# Shaping a minibinder against Csm2, side chain by side chain

The starting design is a 65-residue minibinder with three helices, set against a largely helical face of Csm2, a protein from bacterial CRISPR systems.

Target sequence: MVNYFYDDEDKQKIKVTLLEGKAKTWAKSFLDKTNTGKEKPLSSTQLRKFHFEVKNLEEGLKNKLKPDVEFARVRPLLKMIKSKAAYSCRTPGKDRKIPESFKKYIDEMIDNVHDYSDFKAFALCFEAVVGYFYGEGGK

Starting binder: MTEKEYEELEKIVKEALDAAGMEPDSEDWKGALDYVRTTDISPEKIRKWFEDHIELAKEYKEYLQ

The two are predicted to dock like this:
């Protein structure tokens, strides 16, 4: 398994593309209006809700000296965020809360978080995506 | 926070973990309860975080009916 978030095995260098080009591409996909009218684009309310949940998990972690312990506490909560995205995308039609592209983003990112360092990188990558979302005209 | 208040919060947390498909007493189940007992995040924010998951699962189940 290659490092999803990092350019190096020591996890010191986050892949720049995840903070730039790929982050922008993901953000654009959440706002894609070319869906055949079957889905709403991601609302800023829903984006902030998910982003805030990740930030809350990050705030709850304090001890860099025990990364395995901190990750054991985070991992189940990350799985719950995936579950929230799945439920938010299961209701069809106008009642669907998030688009499939955002569920795919959440799934791909969290599936690649294997330790504390990956979680920290995910939080930074998500923050970059949030920035591009508003830069691309998200409301 | 009193032990009674923790017991009430833990019931909500366990309900949300169950709705997410976690097995009781698994590593992930225990990790989540450990987070709740060790975090500096206020109990009210923790309660809301887990209650939001329960509400999402409930809304979906009502849709199926």
């Amino acid at each position: 398994m290659v490092n999803y978030f990092y350019d190096d095995e020591d996890k010191q260098k986050i892949k720049v593309t995840l903070l730039e080009g790929k982050a922008k591409t993901w953000a654009k996909s959440f706002l894609d209006k070319t869906n055949t009218g079957k889905e709403k684009p991601l609302s800023s309310t829903q984006l902030r809700k998910f982003h805030f949940e990740v930030k809350n998990l990050e705030e709850g972690l304090k001890n860099k000296l025990k990364p395995d312990v901190e990750f054991a506490r985070v991992r189940p909560l990350l799985k719950m965020i995936k579950s929230k995205a799945a439920y938010s995308c299961r209701t069809p039609g106008k009642d669907r809360k998030i688009p499939e592209s955002f569920k795919k983003y959440i799934d791909e990112m969290i599936d690649n978080v294997h330790d504390y360092s990956d979680f920290k990188a995910f939080a930074l990558c998500f923050e970059a995506v949030v920035g591009y979302f508003y830069g691309e005209g998200g409301k | 926070m009193t032990e009674k208040e923790y017991e009430e919060l833990e019931k909500i947390v366990k309900e949300a973990l169950d709705a997410a498909g976690m097995e009781p007493d698994s590593e992930d189940w225990k990790g989540a309860l450990d987070y709740v007992r060790t975090t500096d995040i206020s109990p009210e924010k923790i309660r809301k975080w887990f209650e939001d998951h329960i509400e999402l699962a409930k809304e979906y189940k009502e849709y199926l009916q």

The binder's helix 2 lies along the target's R73, R75, P76 and K79. Helix 3 runs across the target's L77, M80, K84 and Y87, while helix 1 makes a backbone hydrogen bond to Y87. All the structures and outcomes here are computed, and none has been measured in a lab.

Each mutant is made from the running best and compared with it. Mutations always refer to the binder.

## Where helices 2 and 3 meet the target

What does D28F do? The binder's D28, in helix 2, forms salt bridges with the target's R75 and K79 and packs against P76 and K79. Predicted affinity falls sharply, and the mutant has no reliable docked position. A bulky, uncharged ring is probably a poor partner for those basic side chains.

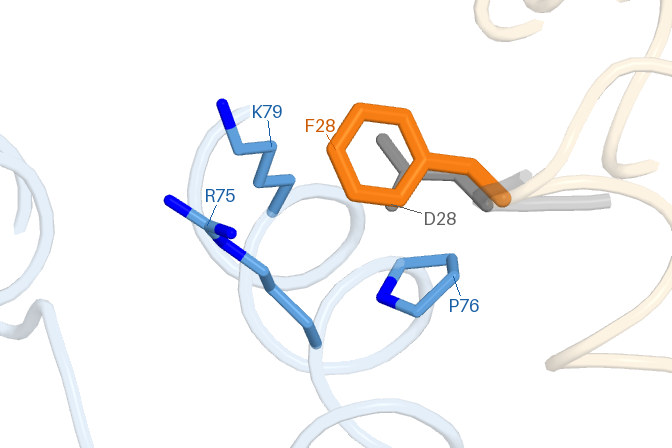
D28F beside the target's R75, P76 and K79, with the old side chain in gray, the new one in orange and target residues in blue. Only one of the repeated predictions is pictured each time, with dashes for its possible hydrogen bonds; the text goes by what most predictions agree on, which may be fewer bonds.

How does H53F fare in helix 3? The histidine rests against the target's M80, S83, K84 and Y87 and hydrogen-bonds to S83. The mutant comes out far ahead in the prediction and becomes the running best. Phenylalanine keeps the same neighbors without the hydrogen bond. The binder's A20 now reaches the target's M80 and its I41 reaches N56, though its A19 loses the bond to Y87. This site seems to value a nonpolar surface over a polar link.

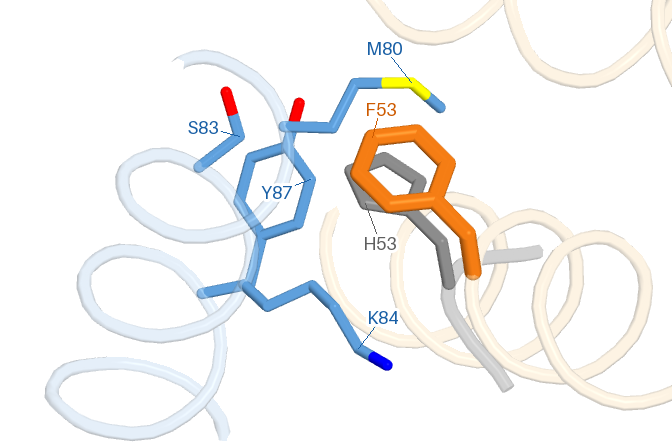
H53F among the target's M80, S83, K84 and Y87.

What happens with Y35E? This helix 2 tyrosine lies against the target's L57, R73 and L77. The modelled interaction gets much weaker, with no convincing placement for the binder. Glutamate might have paired with the arginine, but losing the ring and putting a charge beside leucines probably costs more.

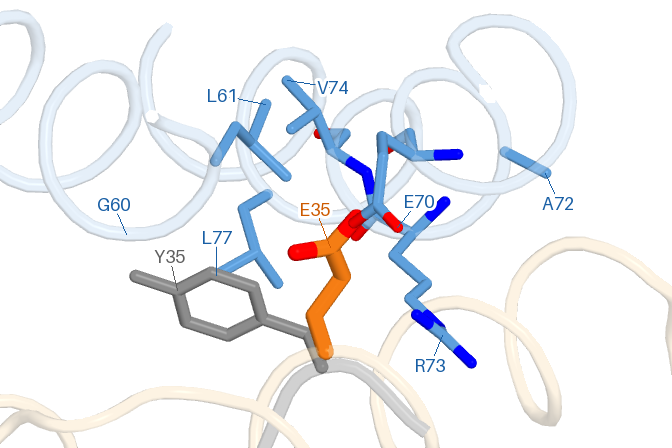
Y35E overlaid on the earlier design's pose, near the target's L61, R73 and L77.

And T38Q, a turn further along? The threonine leans on the target's R73. The prediction barely moves, so T38 stays. Glutamine leans on the same arginine, and its extra length appears to add nothing.

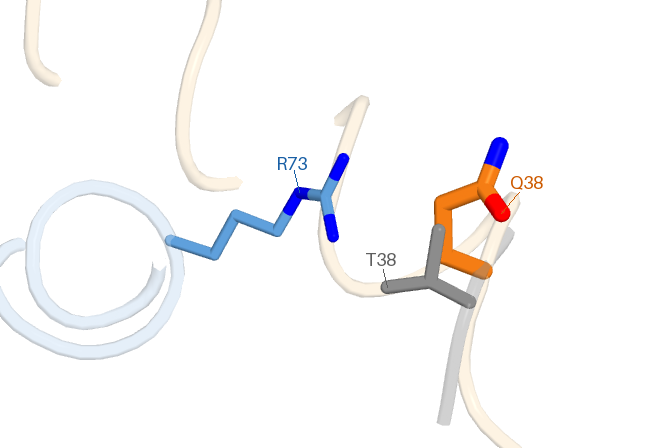
T38Q next to the target's R73.

What about D28N, at the aspartate paired with the target's R75 and K79? Predicted affinity is essentially unchanged, and D28 is kept. Asparagine trades the salt bridges for a hydrogen bond to R75 and still packs against P76 and K79, while the binder's L56 picks up the target's R96. A compact polar group seems sufficient here, even without charge.

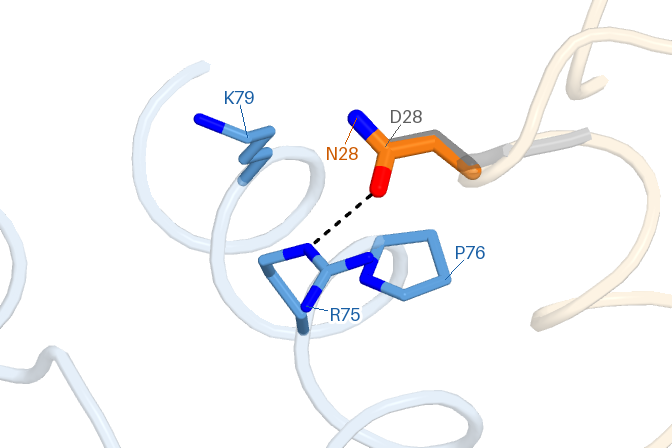
D28N with the target's R75, P76 and K79.

## Helix 3 along the target's Y87

How does F53V compare? The ring it replaces covers the target's M80, S83, K84 and Y87. This mutant comes out behind in the prediction. Valine no longer reaches S83, and new contacts elsewhere, from the binder's A19 and W49, do not make up the difference. It is probably too short to fill the site.

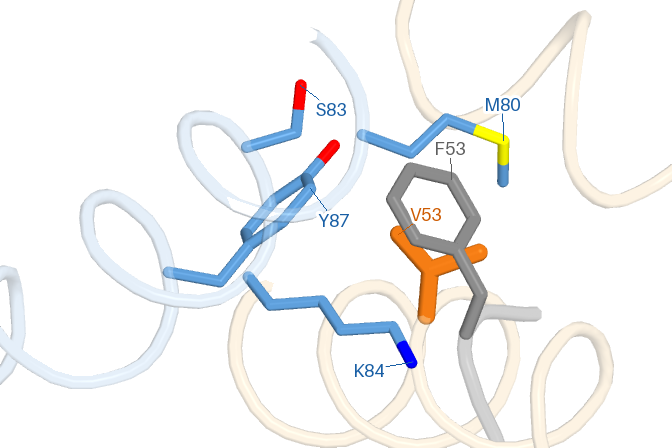
F53V facing the target's M80, S83, K84 and Y87.

What if the mutations are F53V/Y60G? Along with that same phenylalanine, this replaces a tyrosine lying on the target's Y87 and R90. The predicted effect is strongly negative. V53 now meets only M80 and K84, and G60 scarcely grazes Y87. The drop exceeds that for F53V alone, suggesting that Y60G adds its own cost. Glycine offers no side chain to pack and also tends to destabilize helices.

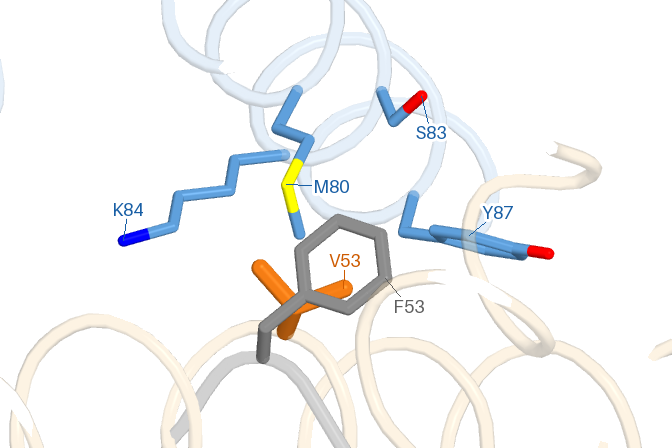
F53V from the double mutant, with the target's M80, S83, K84 and Y87.

Where does K45E/L56V land? In helix 3, K45 has no lasting contact with the target, while L56 sits against the target's K84 and Y87. Predicted affinity rises, and both mutations join the running best.

The binder's V56 keeps those neighbors and adds R96, while E45 only brushes the target's N56. Elsewhere, the binder's T38 gains a backbone hydrogen bond to K62, its W49 meets I81, and its D52 sits near the like-charged E53 of the target. Valine may fit more neatly, or glutamate may suit this lysine- and arginine-rich face, but neither is tested alone.

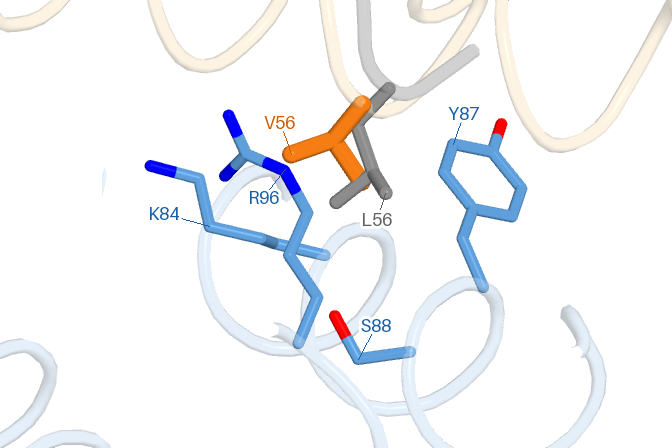
L56V near the target's K84, Y87, S88 and R96.

## The ends of helix 2 and the loop beyond

What comes of E27L? Near the start of helix 2, this glutamate forms a salt bridge with the target's R75. The mutant comes out far behind in the prediction and finds no dependable binding position. Leucine can offer neither charge nor hydrogen bonds to arginine, which likely explains the loss.

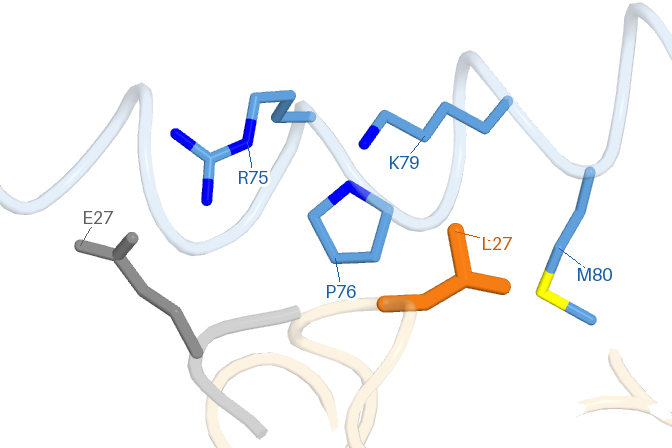
E27L overlaid on the earlier design's pose, with the target's R75, P76, K79 and M80.

How about T39L, in the loop after helix 2? The threonine hydrogen-bonds to the backbone of the target's G60. The modelled interaction gets weaker. Leucine only skims the target's N56, L57 and G60. The binder's W29, A32 and Y35 gain contacts, but its L17 and A20 leave M80 and its M22 leaves P76. The hydroxyl may help hold the binder in register.

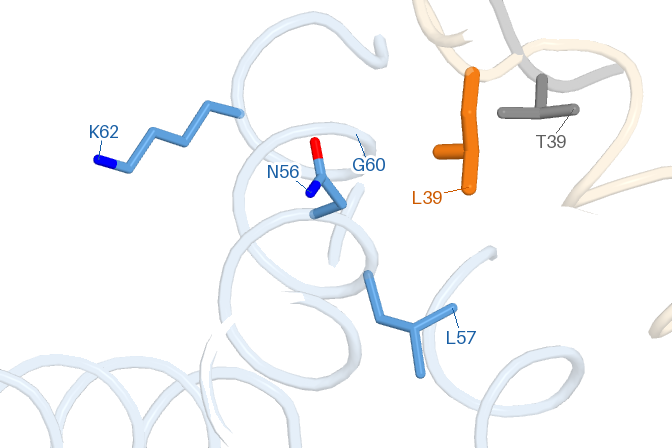
T39L beside the target's N56, L57, G60 and K62.

What does D34N/Y60M bring? The binder's D34 packs against the target's R73 and forms a salt bridge with it, while Y60 rests on Y87 and R90. Predicted affinity falls. Both replacements keep their neighbors, but the salt bridge goes, as does the bond from the binder's T38 to K62. The missing charge, the missing ring or both could be responsible.

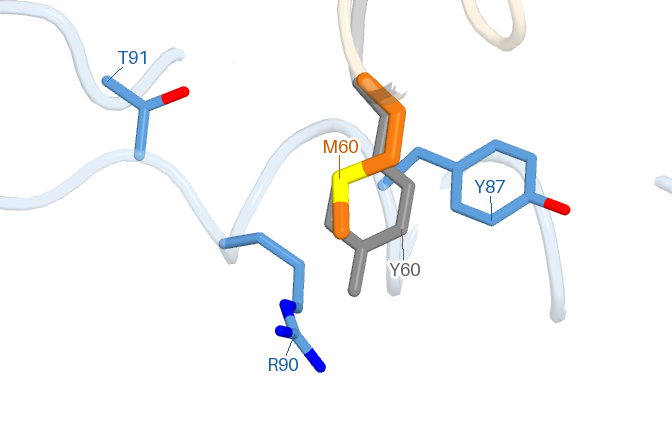
Y60M from the double mutant, with the target's Y87, R90 and T91.

## The patch around the target's L77 and M80

What is the effect of F50W? This helix 3 phenylalanine presses against the target's L77 and M80. Predicted affinity drops steeply, and no trustworthy complex emerges. The larger ring system may crowd the interface or the binder's own core.

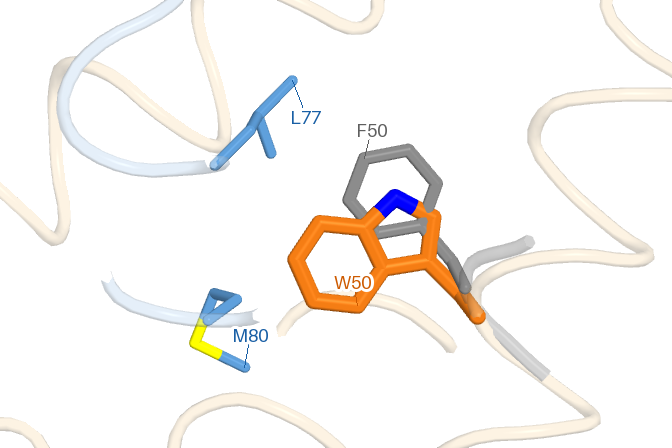
F50W by the target's L77 and M80.

And W49H, next door? The tryptophan spans the target's E53, L77, M80 and I81. Here the predicted effect is negative. Histidine retains only E53, and the binder's T38 again loses its bond to K62. A small polar ring seems unable to cover the hydrophobic patch.

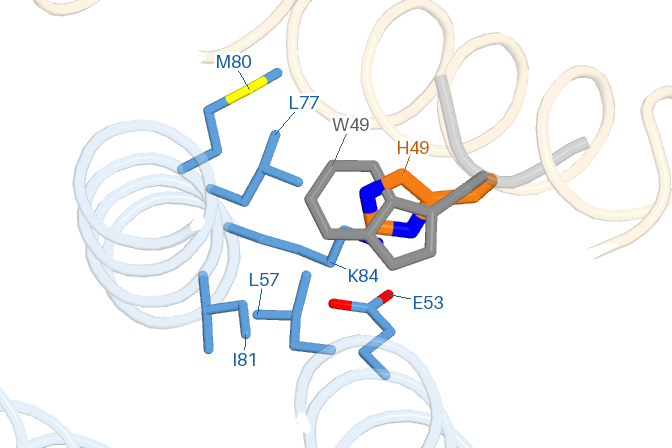
W49H near the target's E53, L77, M80, I81 and K84.

How does F53L do in the site formed by the target's M80, S83, K84 and Y87? It comes out roughly level in the prediction, so phenylalanine stays. Leucine touches the same residues, including the S83 that valine misses, while some surrounding contacts come and go. Nonpolar reach appears to matter more than aromaticity.

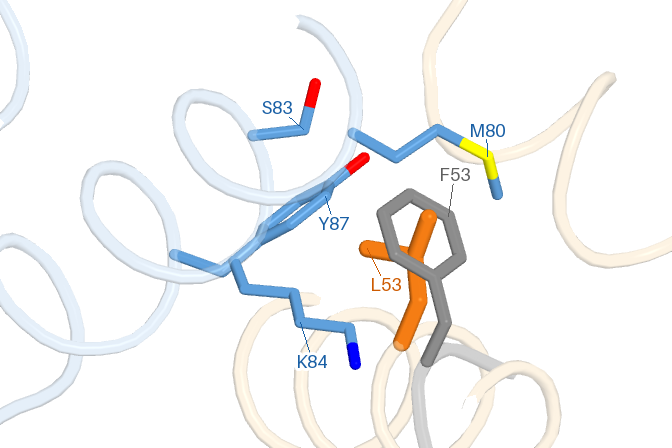
F53L among the target's M80, S83, K84 and Y87.

What follows from D28Q/F53I? The aspartate pairs with the target's R75 and K79, and the phenylalanine fills the site between M80 and Y87. The modelled interaction gets far weaker, leaving the binder's position uncertain. Glutamine is longer than the tolerated asparagine, and isoleucine branches near the backbone as valine does. Either could hurt, and this mutant cannot separate them.

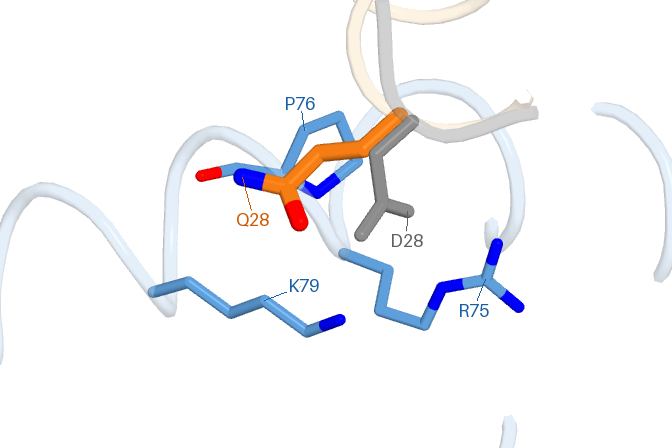
D28Q from the double mutant, overlaid on the earlier design's pose, with the target's R75, P76 and K79.

What about Y35V? In the running best, this tyrosine touches the target's L57, G60, R73 and L77 and hydrogen-bonds to the backbone of the target's N56. The mutant comes out behind in the prediction. Valine holds only R73 and L77, and the bond from the binder's T38 to K62 disappears. Taken with Y35E, this suggests that nonpolar character preserves the docking, while tyrosine's length and hydroxyl extend the contact.

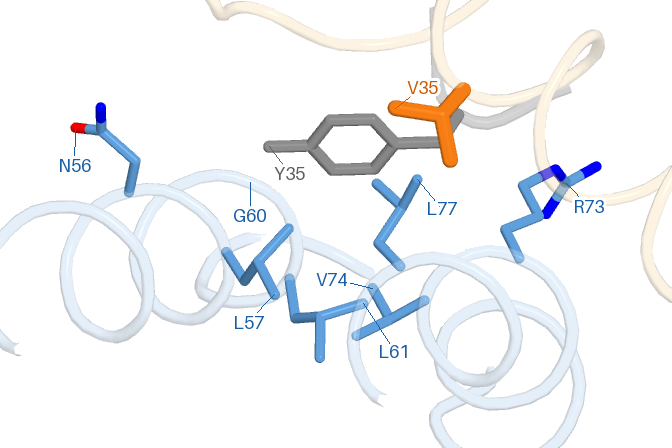
Y35V with the target's N56, L57, G60, R73 and L77.

How does W49F turn out, in place of the tryptophan across the target's E53, L77, M80 and I81? The predicted effect is positive, and this becomes the running best. Phenylalanine keeps all those neighbors, and the binder's T38 loses its bond to K62, so the contacts do not explain the gain. The ring may fit more comfortably than tryptophan while staying more hydrophobic than histidine.

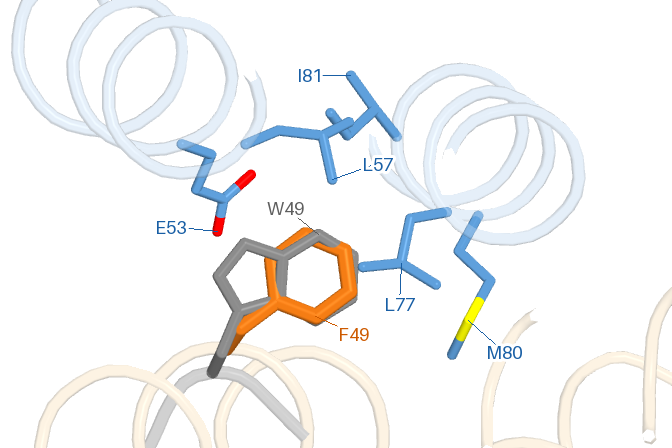
W49F against the target's E53, L57, L77, M80 and I81.

What does I41D/F49K do? The binder's I41, in the loop, rests on the target's N56, E59 and G60, and F49 covers E53, L77, M80 and I81. Predicted affinity falls a long way. Neither new residue holds a stable contact. The binder's A20 also leaves M80, and its D34 and D52 lose salt bridges to the target's R73 and K49, respectively. Both charged side chains probably prefer water to these surfaces, though their shares of the loss are unknown.

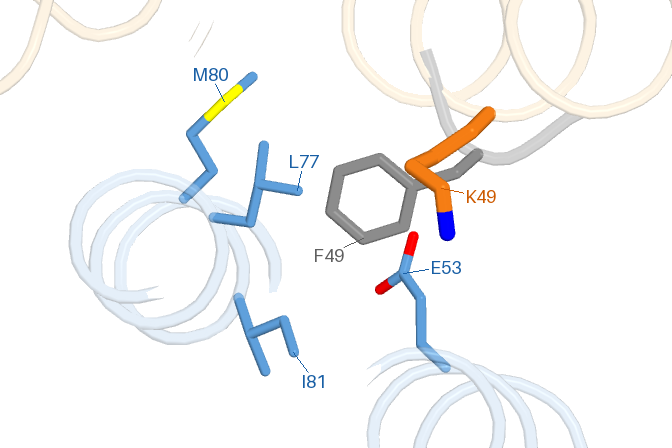
F49K from the double mutant, with the target's E53, L77, M80 and I81.

## What Csm2 wants from a binder

The best design carries K45E/W49F/H53F/L56V. It comes out far ahead of the start in the prediction, with a confidently modelled interface.

Final binder: MTEKEYEELEKIVKEALDAAGMEPDSEDWKGALDYVRTTDISPEEIRKFFEDFIEVAKEYKEYLQ

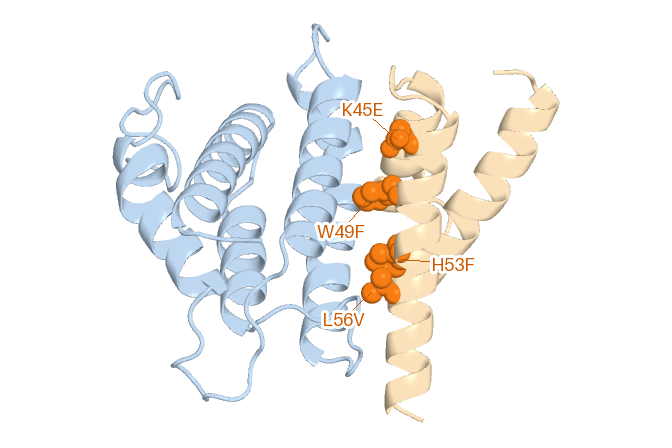
The whole final complex, with the target in pale blue, the binder in pale orange and side chains that differ from the start as orange spheres.

The predictions favor a well-fitted hydrophobic center, with the binder's F49, F50 and F53 covering the target's surface from L77 and M80 to Y87. Phenylalanine does best of the residues tried at binder positions 49 and 50. Position 53 takes phenylalanine or leucine, nonpolar and long enough to reach the target's S83. On the flanks, the predictions favor keeping the binder's Y35, Y60 and I41, with E45 and V56 supported only as a pair.

Toward the target's R75 and K79, they favor the binder's acidic E27 and a compact polar residue, aspartate or asparagine, at 28. Binder position 38 accepts threonine or glutamine, while T39 supplies a hydroxyl to the target's backbone. D34 is worth keeping opposite the target's R73, though it is never changed alone.

The predictions argue against charged or small polar residues on the hydrophobic patch, greasy ones at binder positions 27, 28 and 39, extra bulk at 50, and side chains too short to reach their partners at 35, 53 and 60.